Substitutions in a nanobody designed against the toxin YhaV

The target is YhaV, a toxin from Alphaproteobacteria, and the sequence used here may represent one domain of it. The site is a helical surface where hydrophobic side chains lie among charged ones, bordered by loops from both ends of the chain. All structures and binding effects described here are computed, and none is measured.

Target sequence: MKRKPVPEGLTVNGWTLYAHPLFLEQLEKLTLAVERAREKDPGGYASTANAKLLAALRKLMFEVIPVDPARPEFRQGGTLGPARKHWFRAKFGNGRFRLFFRYSTAAKIIILAWVNDSDTLRTYGAKTDAYAVFKTMLDKGNPPEDWNALLKASQSLAEK

Starting nanobody (VHH) sequence: EVQLVESGGGVVQPGGSLRLSCAASGFKLRIHNLYWYRQAAGIERELIASIIILGVIQYVDSVKGRFTISRDNSENTMYLQMNSLRAEDTGLYYCASRRLSGSPEERNIRYWGQGTLVTVSS

Backbone model:
Amino acid sequence: MKRKPVPEGLTVNGWTLYAHPLFLEQLEKLTLAVERAREKDPGGYASTANAKLLAALRKLMFEVIPVDPARPEFRQGGTLGPARKHWFRAKFGNGRFRLFFRYSTAAKIIILAWVNDSDTLRTYGAKTDAYAVFKTMLDKGNPPEDWNALLKASQSLAEK
Amino acid sequence: EVQLVESGGGVVQPGGSLRLSCAASGFKLRIHNLYWYRQAAGIERELIASIIILGVIQYVDSVKGRFTISRDNSENTMYLQMNSLRAEDTGLYYCASRRLSGSPEERNIRYWGQGTLVTVSS
Repeated sequence: MKRKPVPEGLTVNGWTLYAHPLFLEQLEKLTLAVERAREKDPGGYASTANAKLLAALRKLMFEVIPVDPARPEFRQGGTLGPARKHWFRAKFGNGRFRLFFRYSTAAKIIILAWVNDSDTLRTYGAKTDAYAVFKTMLDKGNPPEDWNALLKASQSLAEK
Repeated sequence: EVQLVESGGGVVQPGGSLRLSCAASGFKLRIHNLYWYRQAAGIERELIASIIILGVIQYVDSVKGRFTISRDNSENTMYLQMNSLRAEDTGLYYCASRRLSGSPEERNIRYWGQGTLVTVSS
């Protein structure tokens, strides 16, 4: 009897996906909100703002970003500051939302870190610039700026 | 108390079908990553199917197209529909889960069922 290999972690187009605890918490809250909406209205919940947000994030994480995380459309340039060009973001929701991430070509890893969701609007105000909020978070060290620290704090989405 | 309980294993001929169930109590499956593993005699336990964050489903190549993982959040139960079974699918099948978010300690806790035996033989 041949021993079957242990499955490698989830890869999408050769990229291993990780998520930082900040983003994992946002996804849990959003998932719970959508599930509660579905319990209340199984036929109509999919048109809710939260369900659309969750669907858009799922598409970005598993279908759009892993095709090529280096695409020019993900570059924020120097908006977070000149030392932070290694942070990227995907815009969505008619430009209202940004999913921030980093990647390493050498490691073939994408780390999904944070999105300016509706909790961001409540905490910082509806007109608050997502880049200003995320820059402040980075200045405070959460998420960590250092790649190794960021990866160590993050969880592989495919971990068994 | 947190529990996962598998059921639905049995003996089936090649080409047959079985549906495994994994009922959860003490927590809600919808906030966990969910897994099916199998273990053949003399081999390490292997992951075969998962439902991870955002409802993304993954399979190992050897079961793609034959097995379907699903969950019913209202029944707090996960399922594995196994079709076109082969002798190589024989083994002890475990469900497992791990929380989507929380502290590193909470996320590192993995809950396991006791296993349900599947035997595929002519």

Numbering runs sequentially along each chain and follows no antibody scheme. Residues belong to the nanobody unless labelled as the target's. In the starting model, I53, L54 and V56 of CDR2 meet a hydrophobic patch around target F62. CDR1 lies along target E28, L32 and E35, while CDR3 reaches target L24, E28 and Q155. Each round is compared with the parent, the best design up to that point.

In round 1, should R99L be made, recognition of the target is predicted to deteriorate. R99 in CDR3 forms a salt bridge with target E28, which leucine cannot do. Losing that charge pair is a likely cause, although the variant cannot be placed reliably on the target. The starting design remains the parent.

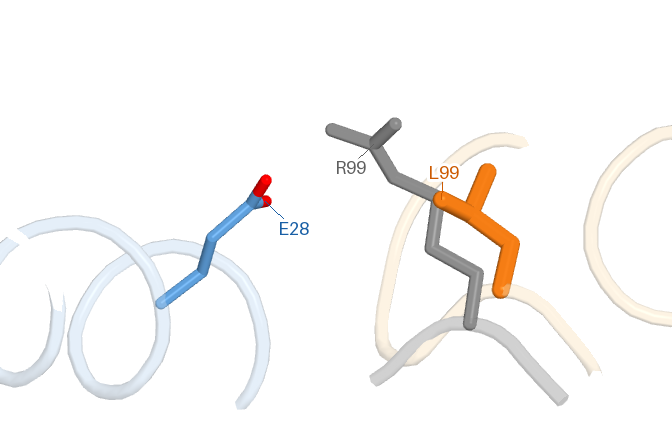
R99L beside target E28, with the old side chain in gray, the new one in orange and the target in blue. In every panel, a dashed line is a polar contact in that particular model; the discussion ignores those that don't recur across predictions.

Per the model, N33D/S101K in round 2 probably lowers affinity. N33 in CDR1 only grazes target Q155 and L157, whereas S101 in CDR3 rests against target L24 and hydrogen-bonds to target E28. Lysine may be too long for the serine's place, but the variant has no dependable pose and either substitution could be responsible. Neither is kept.

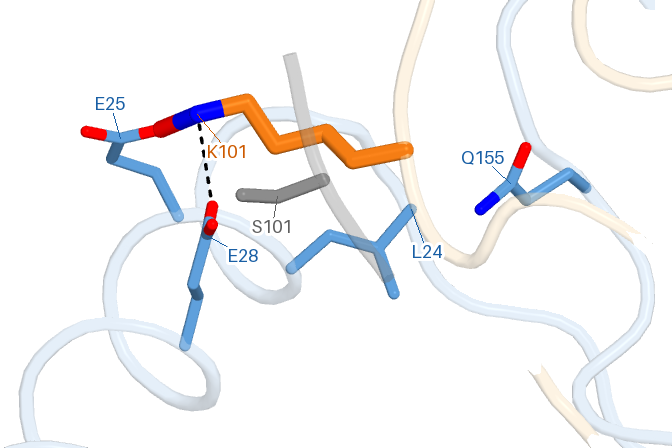
S101K with target L24, E25, E28 and Q155.

L54I, placed in the parent in round 3, leaves predicted binding about where it was. Both isomers contact target L54, M61 and F62 and make a backbone hydrogen bond to target R58. Isoleucine trades packing against target R58 for target L27, suggesting that the patch accepts either aliphatic shape. The parent keeps leucine.

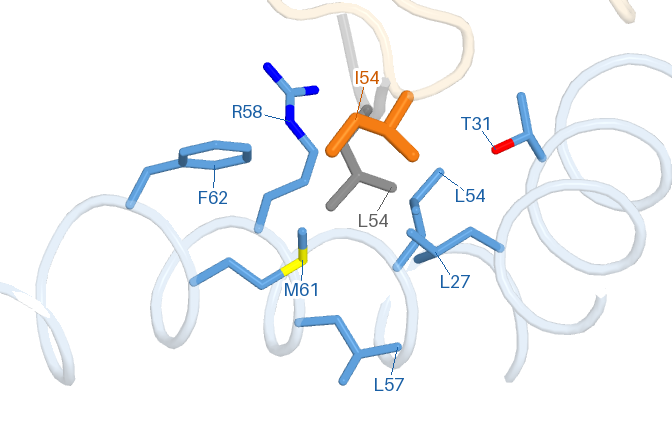
L54I among target L27, L54, R58, M61 and F62.

With G55Q/V56E in round 4, recognition is expected to deteriorate. In CDR2, G55 lies at the edge of target R58 and V56 sits against target F62. The variant's binding mode is uncertain. A carboxylate would suit that aromatic neighbor poorly, and replacing glycine may also strain the loop. The pair is dropped.

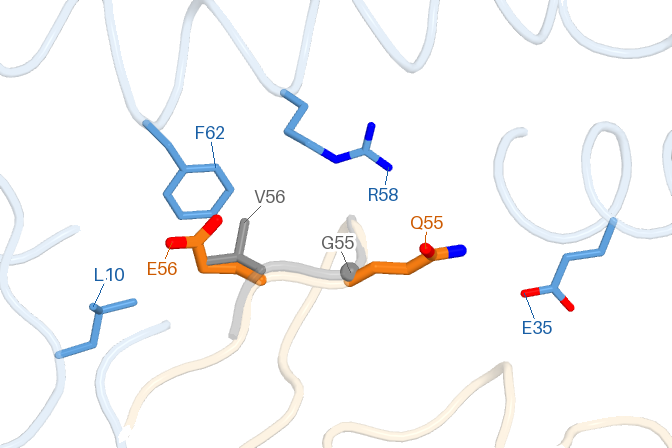
G55Q/V56E with target L10, E35, R58 and F62.

In round 5, the model indicates that I53D/R99T probably lowers affinity by a large margin, and the parent stands. I53 normally nestles among target L27, F62 and L157, where burying an aspartate should be costly, and threonine cannot replace the salt bridge from R99 to target E28. No reliable pose emerges, and the two effects cannot be separated.

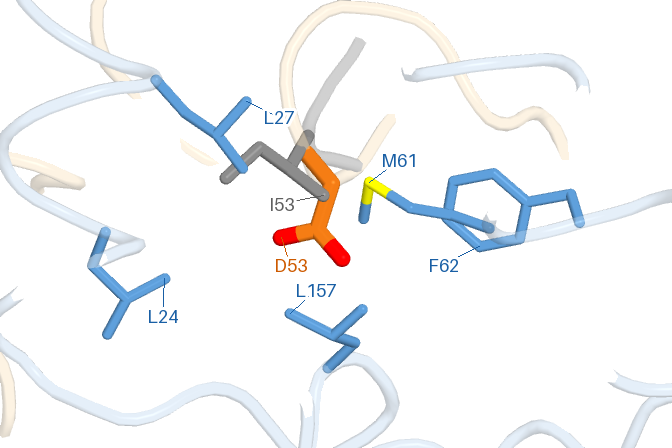
I53D, laid onto the parent's pose, with target L24, L27, M61, F62 and L157.

N33Q, introduced in round 6, shifts predicted binding strongly for the better. Asparagine brushes target Q155 and L157, and the longer glutamine brushes only the latter. The nanobody repositions, bringing L100 against target L24, while E46 leaves target K4 and R107 loses its hydrogen bond to target Q155. These contacts do not readily explain so large a gain. The variant becomes the parent.

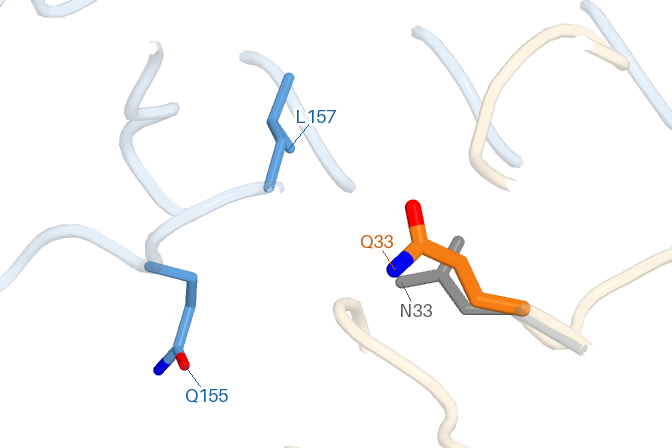
N33Q near target Q155 and L157.

Should L54F/R99P be made, as in round 7, modelled recognition deteriorates sharply. L54 fits among target L27, L54, R58, M61 and F62, where a phenyl ring may be too bulky. Proline removes the salt bridge to target E28 and constrains the CDR3 backbone. Both explanations are tentative without a trustworthy pose, and the pair is discarded.

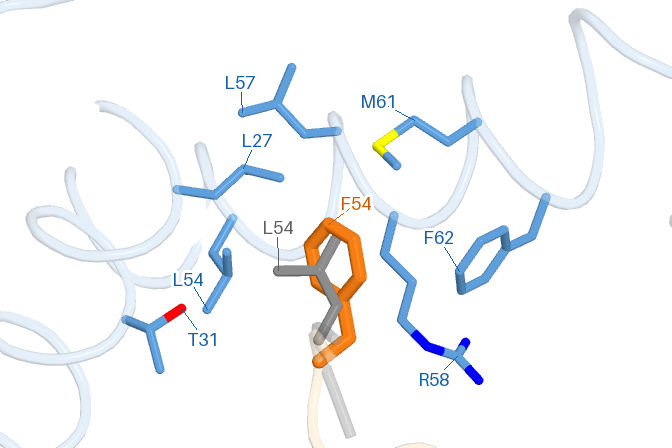
L54F among target L27, L54, R58, M61 and F62.

According to the model, R30T/V56L in round 8 probably boosts affinity. R30 in CDR1 lies along target L32 and E35 and pairs with target E39, whereas the compact threonine touches target T31. L56 keeps the contact with target F62 and extends to target L10, although I53 loses touch with target F62. Added hydrophobic reach may help, but neither substitution is tested alone. Both are carried forward.

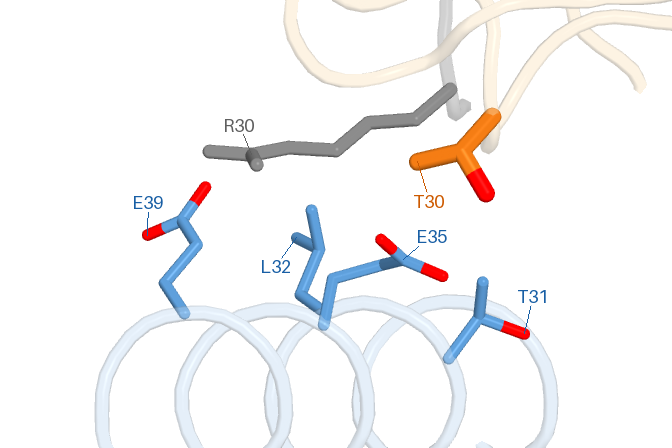
R30T with target T31, L32, E35 and E39.

R98A, placed in this parent in round 9, shifts predicted binding unfavorably and is not retained. R98 in CDR3 hydrogen-bonds to target Q155, while alanine makes no lasting contact, and T30 also parts from target T31. A long polar side chain seems useful for reaching the target's C-terminal loop.

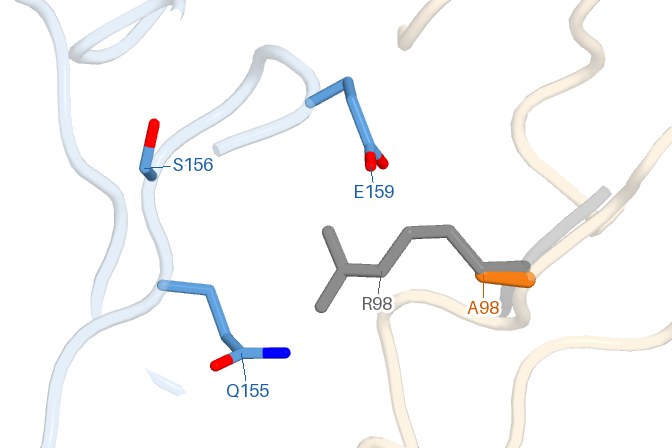
R98A with target Q155, S156 and E159.

If R99K/G102I is made in round 10, recognition is predicted to weaken. Lysine preserves the salt bridge to target E28, and I102 adds contacts with target P21, L24 and E25 where glycine has no steady ones. However, target E28 loses its packing with I31 and its hydrogen bond with S101, and T30 leaves target T31. The added surface apparently fails to offset these changes, so the parent stays.

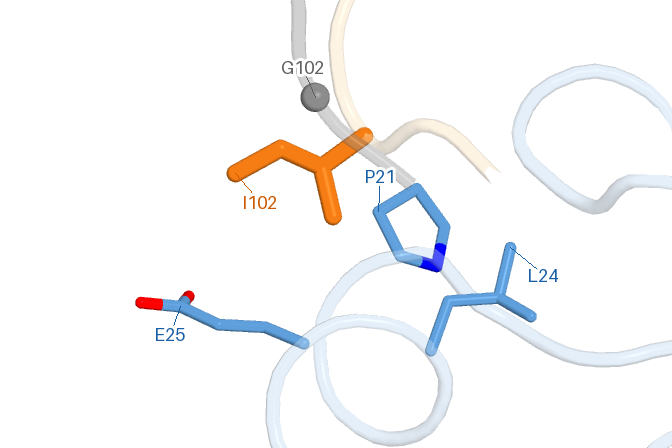
G102I with target P21, L24 and E25.

Per the model, R110I in round 11 probably reduces affinity. R110 in CDR3 forms a salt bridge with target E159 and lies against target K160, hydrogen-bonding to its backbone. Isoleucine holds none of these contacts, and those of T30 with target T31 and L54 with target L27 also lapse. A hydrophobic residue may suit this polar edge poorly, and it is not adopted.

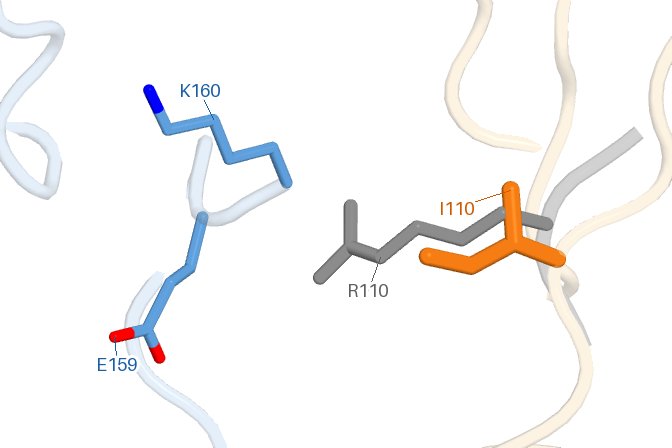
R110I beside target E159 and K160.

R110E, placed in the parent in round 12, leaves computed binding essentially unchanged. Glutamate also gives up the arginine's contacts, but N108 gains a hydrogen bond to target Q155. The salt bridge thus appears dispensable, with either polarity or the compensating bond perhaps distinguishing glutamate from isoleucine. The parent keeps R110.

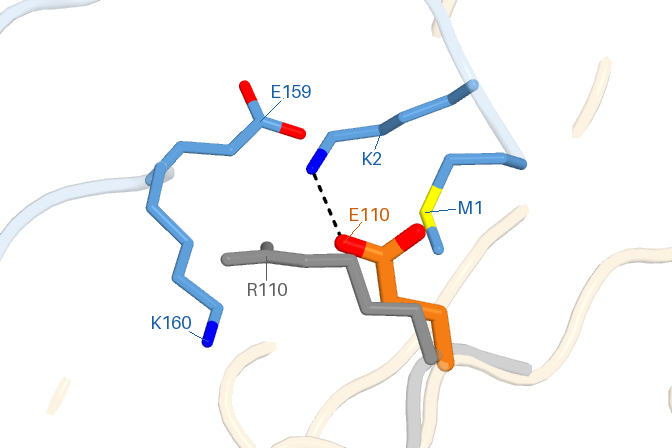
R110E with target M1, K2, E159 and K160.

With I31V/Q33F in round 13, recognition is expected to decline. V31 retains the CDR1 contacts with target E28 and L32 and adds target T31, which T30 loses. Q33 hydrogen-bonds to the backbone of target L157 in this parent, whereas phenylalanine merely skims that loop. The lost bond is a plausible cause, though valine may contribute. Neither is kept.

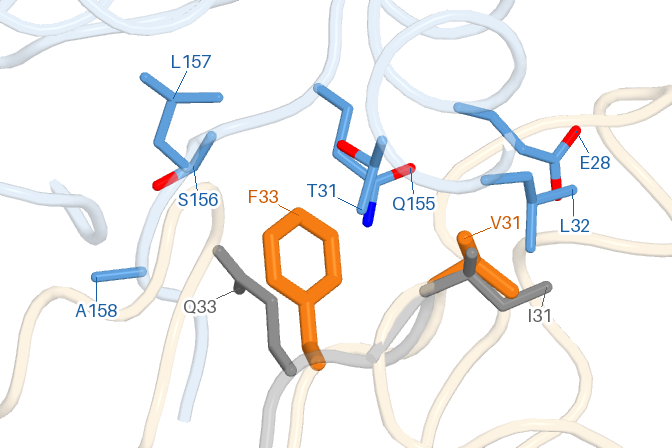
I31V/Q33F with target E28, T31, L32, Q155 and L157.

In round 14, the model suggests that G55A/R98K lowers affinity. Alanine, like glycine, hardly meets target R58, and lysine reduces the hydrogen bond with target Q155 to a glancing contact. T30 also loses target T31, and L54 loses target L27. This round cannot divide the cost between the two substitutions, and the parent is unchanged.

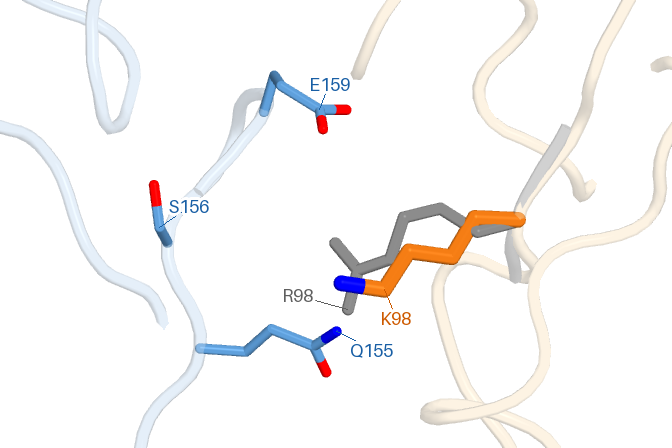
R98K with target Q155, S156 and E159.

Y35V/L56V, introduced in round 15, shifts predicted binding favorably. Y35 in CDR1 lies against target K160 and bonds to its backbone, while the smaller valine contacts target E159. Framework Y37 takes over the backbone bond, Q33 hydrogen-bonds to target E159, and S50 packs against that same glutamate. The restored V56 touches target R58 and F62 instead of target L10 and F62. Elsewhere, T30 leaves target T31 and S101 loses its bond to target E28. Removing the ring may let the target's tail settle closer, although Y35V is not tested alone. This variant becomes the parent.

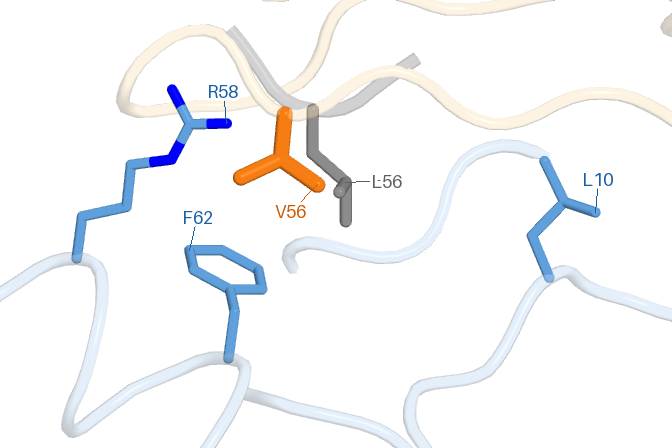
L56V with target L10, R58 and F62.

Should I31L/G55P be made in round 16, recognition is predicted to deteriorate severely. L31 keeps target E28 but loses target L32, and proline presses on target R58, which glycine only grazes. The nanobody shifts, breaking the bonds from Q33 and Y37 to the backbone of target L157 and K160, respectively. A stiffened CDR2 or the altered branching at position 31 could drive this movement. The pair is set aside.

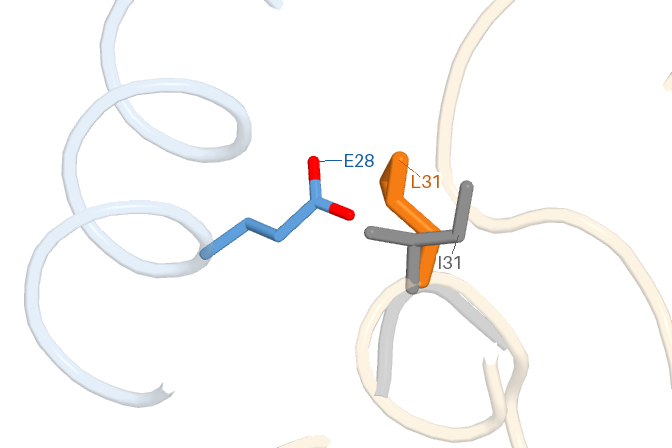
I31L beside target E28, with the parent laid onto the new pose.

Per the model, R98K alone in round 17 probably does not alter affinity. R98 now pairs with target E159 and bonds to the backbone of target S156 and A158, while lysine only approaches target E159, so the contacts do not explain this tolerance. The result points toward G55A as the liability in round 14, although the parents differ. R98 is retained.

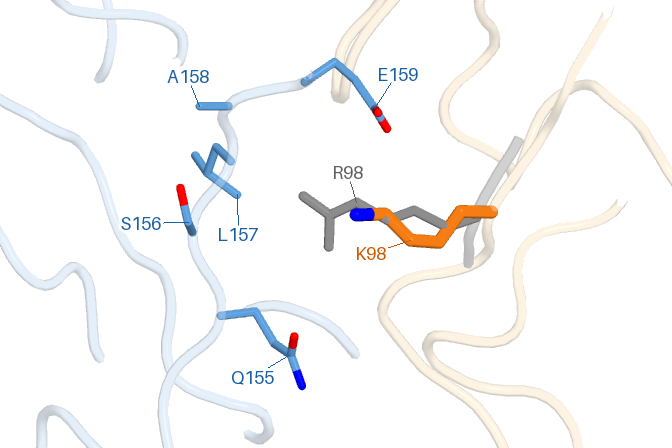
R98K with target Q155, S156, L157, A158 and E159.

The best design overall is that of round 15, which differs from the start by R30T/N33Q/Y35V, position 56 having returned to valine. It is predicted to bind far better than the start, and its interface is modelled with confidence.

Final sequence: EVQLVESGGGVVQPGGSLRLSCAASGFKLTIHQLVWYRQAAGIERELIASIIILGVIQYVDSVKGRFTISRDNSENTMYLQMNSLRAEDTGLYYCASRRLSGSPEERNIRYWGQGTLVTVSS

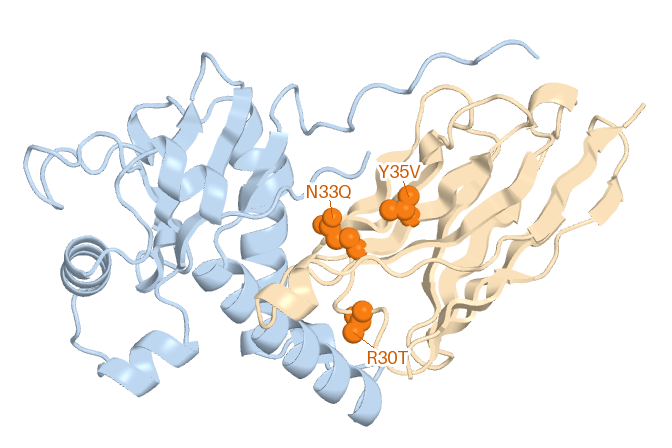
The final complex, with the target in pale blue, the nanobody in pale orange and the side chains of R30T/N33Q/Y35V as orange spheres.

The predictions favor a binder that covers the patch around target L27, M61 and F62 with aliphatic CDR2 side chains: isoleucine at 53, leucine or isoleucine at 54, and valine or leucine at 56, with glycine at 55. Beside that patch, they favor T30 and I31 along the helix and a positive residue at 99 opposite target E28. The target's C-terminal loop is best met by glutamine at 33, a compact residue at 35, a hydrogen bond from Y37 and a long basic side chain at 98.

The predictions argue directly against leucine at 99, alanine at 98 and isoleucine at 110. On the weaker evidence of paired substitutions, they also discourage acidic or aromatic replacements in the CDR2 cluster, any replacement of G55, aspartate or phenylalanine at 33, and added bulk at 101 or 102.